Mutating a nanobody against an Alba-like protein

The target is a DNA/RNA-binding protein Alba-like domain-containing protein from the fungal order Spizellomycetales, and the sequence used may be just one domain of it.

Target sequence: MEKYRRTAVGEEAEGDTAAENEIRISSHGKIRTYVAQILGLLKEGKHVVIIGKGKTINKAVTVAEIAKRRLDGKVKQDTDICSVEATDVWDPIEEDLDRLLVTRHLPCIKLTLHMVDS

The binder is a nanobody of 114 residues, numbered sequentially along the chain rather than by an antibody scheme.

Starting binder sequence: QVQLQESGGGLVQAGGSLRLSCAASGSDISNLPVGWYRQAPGKQREFVAISYGGRTAYAGSVKGRFTISRDNAKNTVYLQMNSLEPEDTAVYYCNVIVGDDNYWGQGTQVTVSA

Backbone model:
Amino acid sequence: MEKYRRTAVGEEAEGDTAAENEIRISSHGKIRTYVAQILGLLKEGKHVVIIGKGKTINKAVTVAEIAKRRLDGKVKQDTDICSVEATDVWDPIEEDLDRLLVTRHLPCIKLTLHMVDS
Amino acid sequence: QVQLQESGGGLVQAGGSLRLSCAASGSDISNLPVGWYRQAPGKQREFVAISYGGRTAYAGSVKGRFTISRDNAKNTVYLQMNSLEPEDTAVYYCNVIVGDDNYWGQGTQVTVSA
């Protein structure tokens, strides 16, 4: 791939829960920031969907576990594991080479948290 | 300093079984999520299984064949792999996050022959 550069990273399909209560875990995001967001939503009586893809799956689970400990386990969790397709676009940096489309499967975890009755 | 050591890999015929171990030192992992990932040649590292908070989750391709478990007295997490297929051939890694730091083991090779 040294004669190519990636010009588009494939997008995964979004579910019906791409609403404001959805927290998508990135490699660069801070765990404490995600935990604060989760606790804020849960204290308002909202549910939270935590999403981790590929390498961020363990981080998503870690964030959810910390939030549950902060609330003394007064949180119910539903877990869904799925696979989504992503297509990356690689363009050549030289003439006479064709564009490459690389399709990959990306594992995804969705952790839905909601407060249990006190 | 946190260190993870995978072991238990090897060569096995299709339909066979292996048990992988991930032994941790430098931190107690009993209350931490621990994941297993794998990487086949020329492919990206993919999720296999995770153990967290008394729960487990598995990638669809391994569900029903692989089982993650723990021995907290040994600070160790296991991956029991049954009904192995050639497509399971990969280097298997365990992963834990301590604080904000992400730790990986060195990997153990699993090779499944037809």

The site centers on a target helix bearing I57, N58, K59, V61, T62, E65, K68 and R69. Beside it lie strands carrying Q77, T79, I81 and P107, and a basic stretch around K30, I31 and R32. All structures and effects on binding described here are computed, not measured. Each trial mutates the parent, meaning the best design so far.

Trial 1. In silico, the G35->R variant's affinity falls far below the parent's. Binder G35, in CDR1, only grazes target N58, and the variant cannot be placed on the target with confidence. Arginine probably needs more room than this glycine position offers. The parent stays.

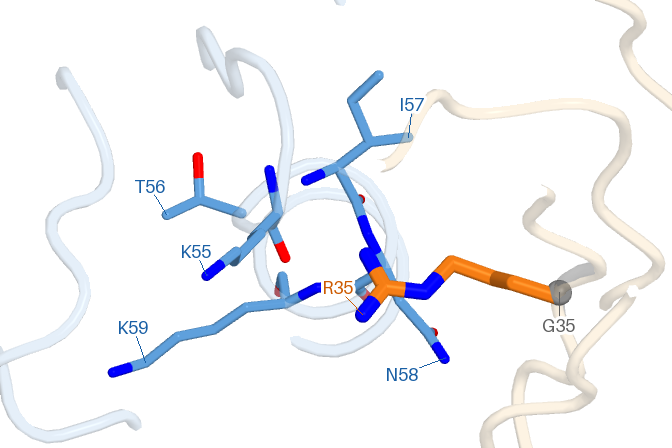
G35->R laid onto the parent's pose near target I57, N58 and K59, with the old residue gray, the new one orange and target residues blue. Each close-up shows one of several predicted models, with close polar atoms joined by dashes; the text follows the consensus of the predictions, so the two can differ.

Trial 2. Were the binder to take on Y52->F, the predicted result would be improved binding. The CDR2 tyrosine packs against target V61 and E65 and hydrogen-bonds to Q77 and T79. Phenylalanine, lacking the hydroxyl, keeps only the V61 contact. Lost contacts do not explain a gain, but a hydrophobic ring may matter more here than those bonds. This variant becomes the parent.

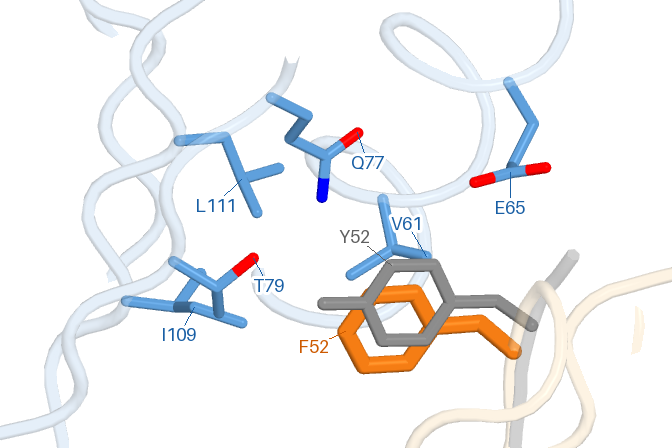
Y52->F with target V61, E65, Q77 and T79.

Trial 3. Our calculations indicate that P33->E/I50->L strongly disfavors complex formation. In the parent, P33 in CDR1 rests on target V61, T62 and E65, and I50 in CDR2 on N58 and V61. The variant has no reliable pose. A new charge near target E65 or altered branching at binder position 50 could be responsible, and neither mutation is kept.

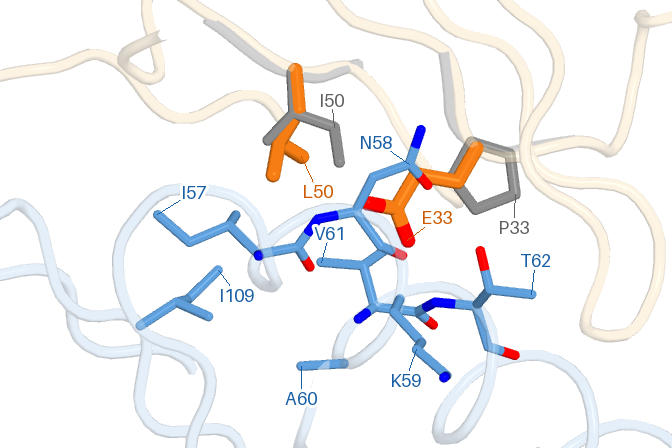
P33->E/I50->L laid onto the parent's pose near target N58, V61 and T62.

Trial 4. On this prediction, I97->K/D100->Q would make binding much weaker. In the parent's CDR3, I97 lies against target K59 and T62, while D100 hydrogen-bonds to the backbone of target I31 and forms a salt bridge with R32. No dependable complex emerges for the variant. Adding a positive charge and removing a negative one probably suits this basic patch poorly, though the effects cannot be separated. Both are dropped.

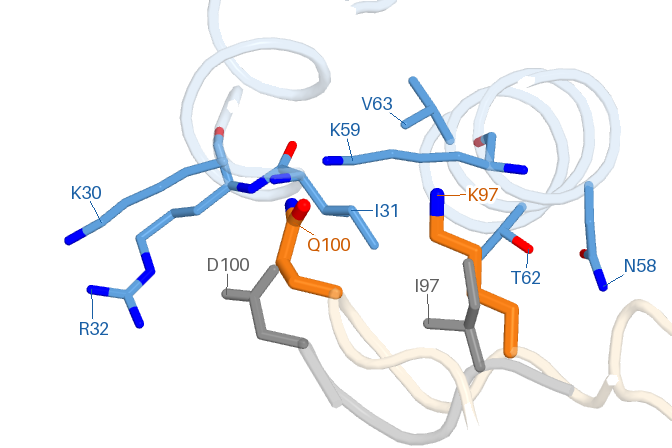
I97->K/D100->Q laid onto the parent's pose near target I31, R32, K59 and T62.

Trial 5. Introducing G99->D/N102->E leaves predicted affinity about the same. Binder G99 only brushes target I31, and N102 has no lasting contact. Neither new CDR3 acid finds a steady partner, although binder D100 now packs against target I31. The parent is retained.

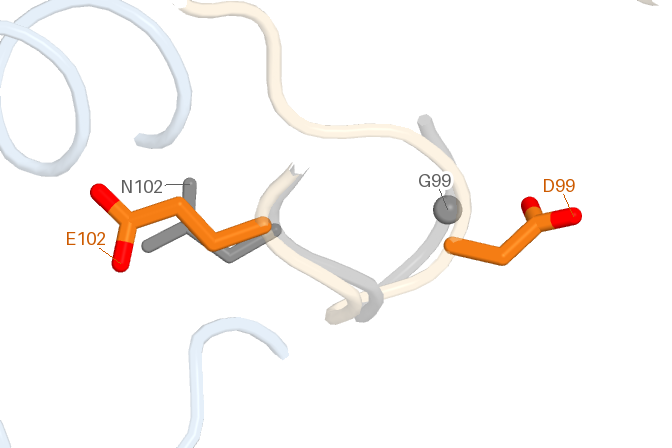
G99->D/N102->E, with no target residue close enough to draw.

Trial 6. The computed binding call for I97->L is a large loss. The binder's isoleucine fits against target K59 and T62, whereas leucine leaves the pose uncertain. The two are equal in size and similarly hydrophobic, so isoleucine's branching next to the backbone appears to matter. I97 stays.

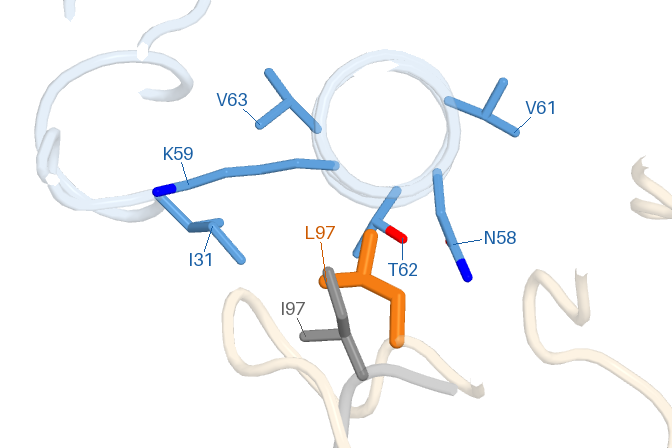
I97->L laid onto the parent's pose near target N58, K59 and T62.

Trial 7. In silico, affinity declines sharply with V34->Q. Binder V34, in CDR1, has only marginal contact with target N58, yet the variant gives no trustworthy pose. The contacts explain little. A longer polar side chain may disturb the nanobody's own packing, and the mutation is discarded.

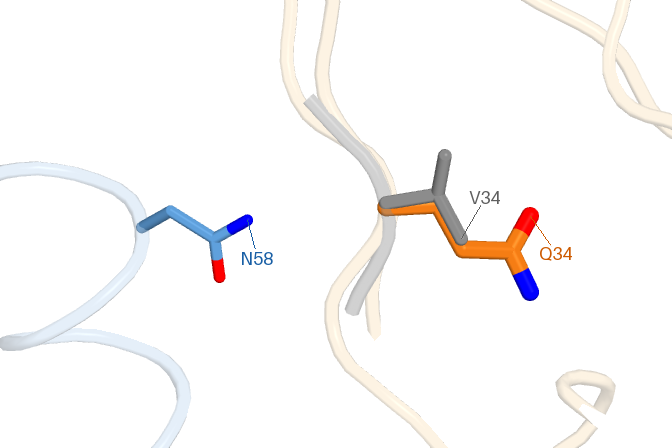
V34->Q laid onto the parent's pose near target N58.

Trial 8. With N95->S/D100->L, the binder is expected to lose much of its binding. N95, in CDR3, makes both backbone and side-chain hydrogen bonds with target N58, and D100 engages target I31 and R32. The variant's placement is unresolved. Serine may be too short and leucine cannot form a salt bridge, so either could contribute. Neither is kept.

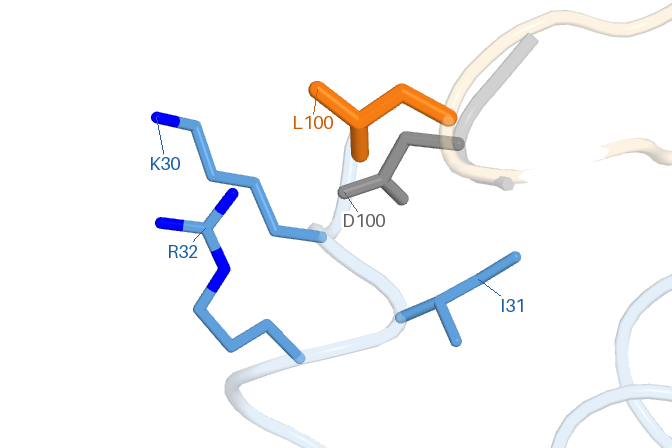
D100->L laid onto the parent's pose near target K30, I31 and R32.

Trial 9. The calculations indicate that F52->D strongly disfavors the complex. The binder's ring covers target V61, but with aspartate no convincing pose is found. A small acid probably covers the valine poorly and may be repelled by target E65. The parent keeps F52.

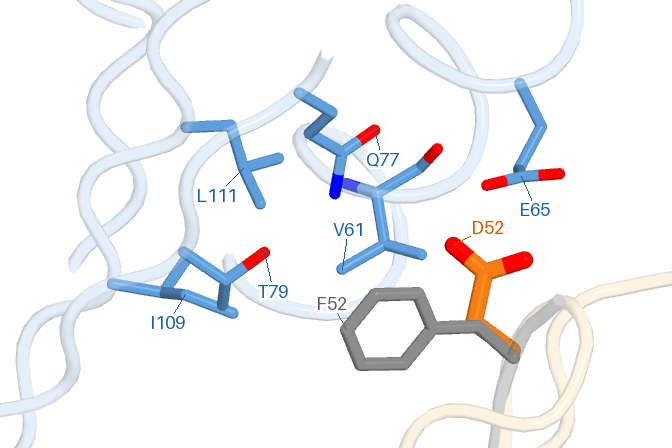
F52->D laid onto the parent's pose near target V61 and E65.

Trial 10. On this prediction, I97->Q would weaken binding greatly. Isoleucine's packing against target K59 and T62 gives way to an uncertain pose. A flexible polar amide seems a poor substitute for a compact hydrocarbon against these side chains. The parent is unchanged.

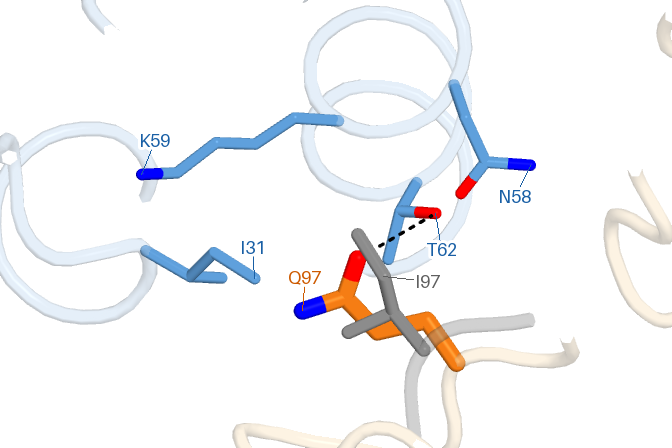
I97->Q with target I31, N58, K59 and T62.

Trial 11. Introducing Y58->M/G99->E raises predicted affinity. Binder position 58, in CDR2, skims target I81 both before and after, and E99 loses glycine's faint contact with target I31 without gaining a steady one. Elsewhere, binder F47 gains packing on target I81, and D100 on target K30 and I31. The benefit may be indirect, and this trial cannot assign it to either mutation. Both enter the new parent.

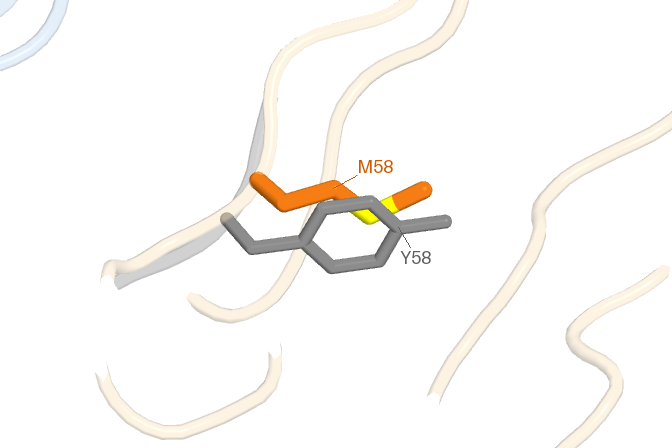
Y58->M, with no target residue close enough to draw.

Trial 12. The computed call for N31->R is essentially no change. This CDR1 position only grazes target R69 with either side chain, so it probably sits too far out for the added charge to matter. The parent keeps N31.

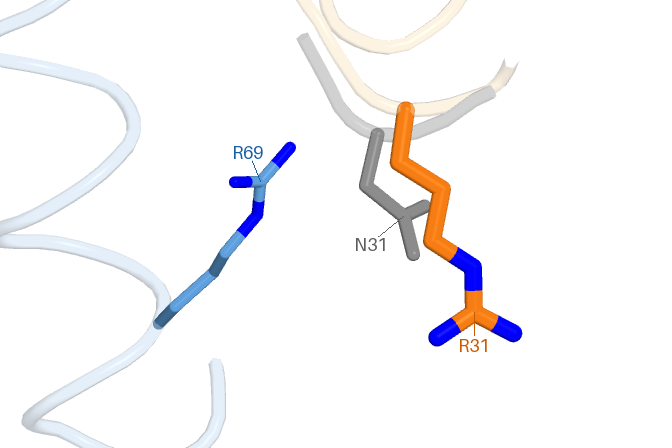
N31->R with target R69.

Trial 13. In silico, the G53->K/D100->N variant's affinity drops far below the parent's. Binder G53, in CDR2, lightly contacts target E65, while D100 packs against target K30 and I31 and hydrogen-bonds to the I31 backbone. The variant has no reliable pose. Lysine may strain the loop, or losing the acid may matter near target K30. Both mutations are dropped.

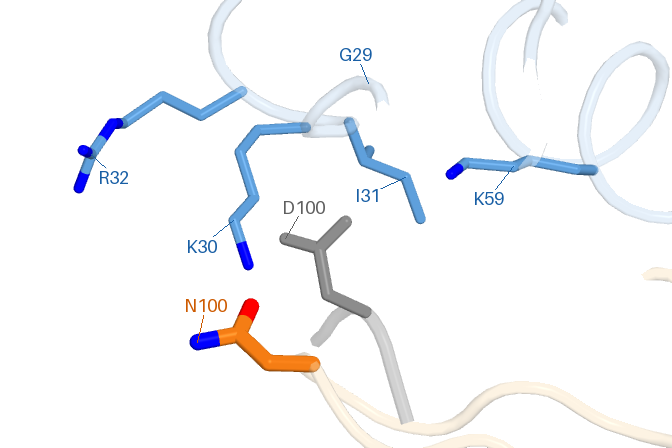
D100->N laid onto the parent's pose near target K30, I31 and R32.

Trial 14. Were the binder to take on M58->Y, predicted binding would hardly change. Both side chains only skim target I81. This reversal suggests that the gain in trial 11 owes more to G99->E, although that glutamate has no steady contact to explain it. The parent keeps M58.

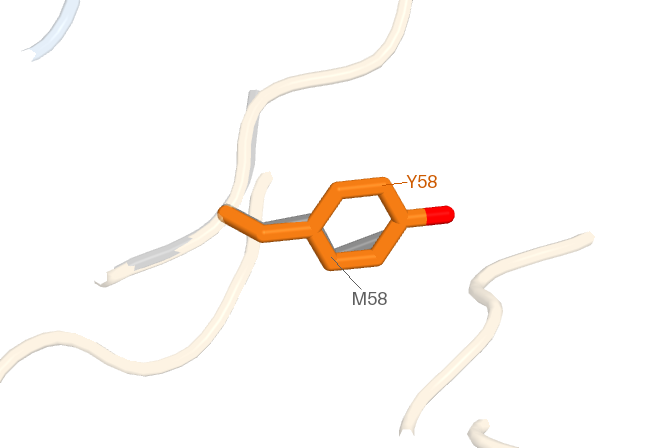
M58->Y, with no target residue close enough to draw.

Trial 15. Our calculations indicate that F52->W favors complex formation. In this parent, phenylalanine packs against target V61 and E65. Tryptophan keeps both contacts, reaches T79 and hydrogen-bonds to E65. Binder framework residue Y37 also gains packing on target K55 and a hydrogen bond to its backbone. The indole plausibly succeeds by combining a broad hydrophobic face with an NH donor. This variant becomes the parent.

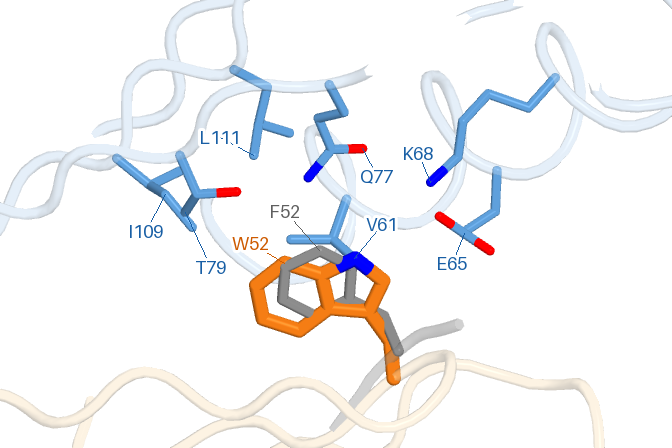
F52->W with target V61, E65 and T79.

Trial 16. On this prediction, N95->I would make binding much weaker. Asparagine's hydrogen bonds with target N58 vanish, and isoleucine makes no lasting contact. The pose shifts, costing binder Y37 its bond to target K55 and binder R55 its packing on target Q77. The N95 amide therefore seems to help position the whole binder, and it stays.

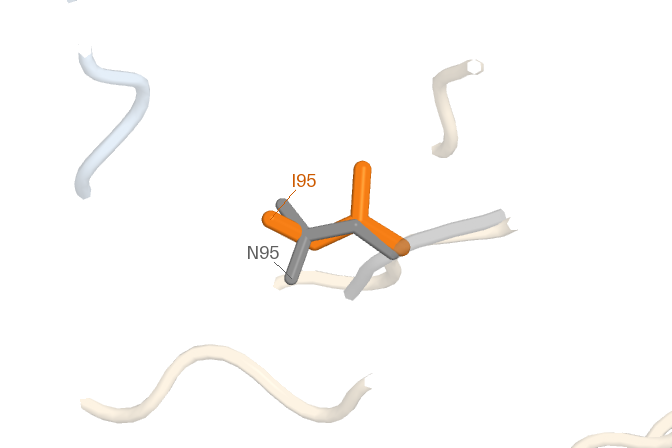
N95->I with the parent laid onto the new pose and no target residue close enough to draw.

Trial 17. Introducing I97->S greatly lowers predicted affinity. Isoleucine packs against target N58, K59 and T62, which serine hardly reaches. Binder P33 and Y37 gain hydrogen bonds to target N58, but Y37 loses its bond to target K55 and D100 its packing on target I31. The new bonds apparently cannot make up for the lost fit. I97 is retained.

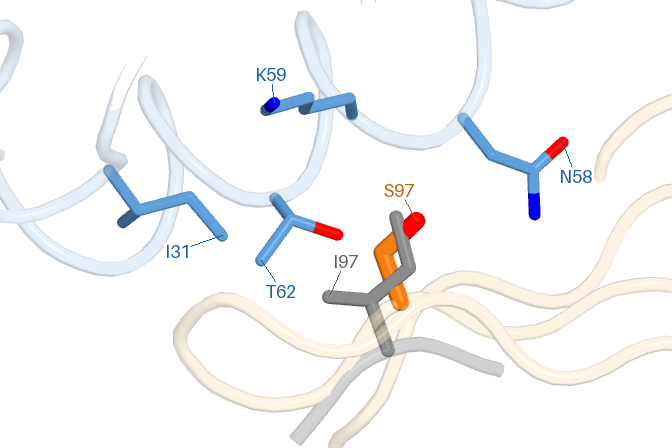
I97->S with target N58, K59 and T62.

Trial 18. The computed binding call for R55->K is about even. The CDR2 arginine packs against target Q77 and hydrogen-bonds to its backbone. Lysine loses both contacts, suggesting they contribute little, and either residue puts a positive charge near target K68. The parent keeps R55.

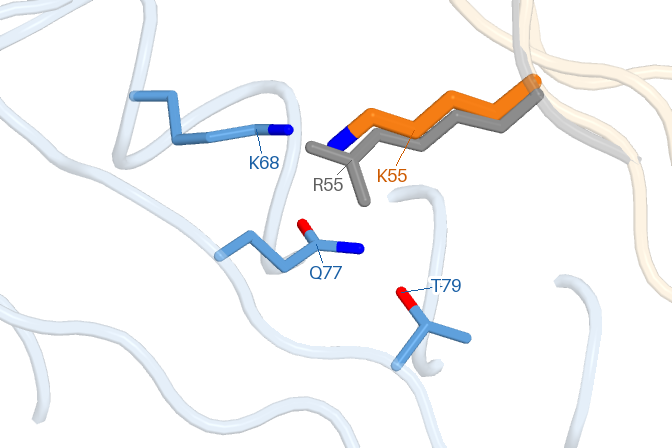
R55->K with target K68, Q77 and T79.

Trial 19. In silico, affinity falls steeply with W52->H. Histidine still packs against target V61 and E65 but loses the T79 contact and the hydrogen bond to E65. Binder A57 gains packing on target I81, while F47 loses it and Y37 loses its bond to target K55. The smaller, more polar ring probably supplies too little hydrophobic surface. W52 stays.

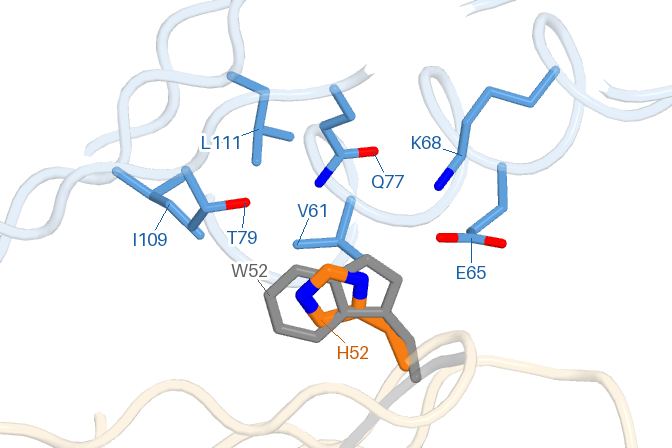
W52->H with target V61, E65 and T79.

The best design is the one from trial 15, carrying Y52->W/Y58->M/G99->E relative to the start. It is predicted to bind far better than the starting nanobody, with moderate confidence in the modelled interface.

Final binder sequence: QVQLQESGGGLVQAGGSLRLSCAASGSDISNLPVGWYRQAPGKQREFVAISWGGRTAMAGSVKGRFTISRDNAKNTVYLQMNSLEPEDTAVYYCNVIVEDDNYWGQGTQVTVSA

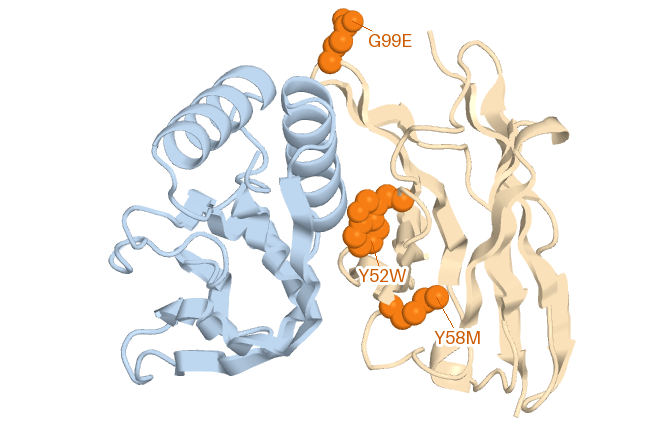
The whole final complex, with the target pale blue, the binder pale orange and side chains that differ from the start as orange spheres.

Against this target, the predictions favor a large hydrophobic ring at binder position 52, ideally tryptophan, over target V61, E65 and T79. They favor asparagine at binder position 95 to hydrogen-bond with target N58, and isoleucine at 97 to fit against target N58, K59 and T62. Binder D100, beside target K30 and I31, looks worth keeping, as do P33 and I50 on the helix, although none was mutated alone. Framework residues Y37 and F47 add contacts but remain untested. Glutamate at binder position 99 may help indirectly, while positions 31, 55 and 58 tolerate the swaps tried.

The predictions argue against aspartate or histidine at binder position 52, a hydrophobic replacement for N95, and even a conservative change to I97. They also disfavor glutamine at binder position 34 and arginine at 35, where the original residues make little contact with the target.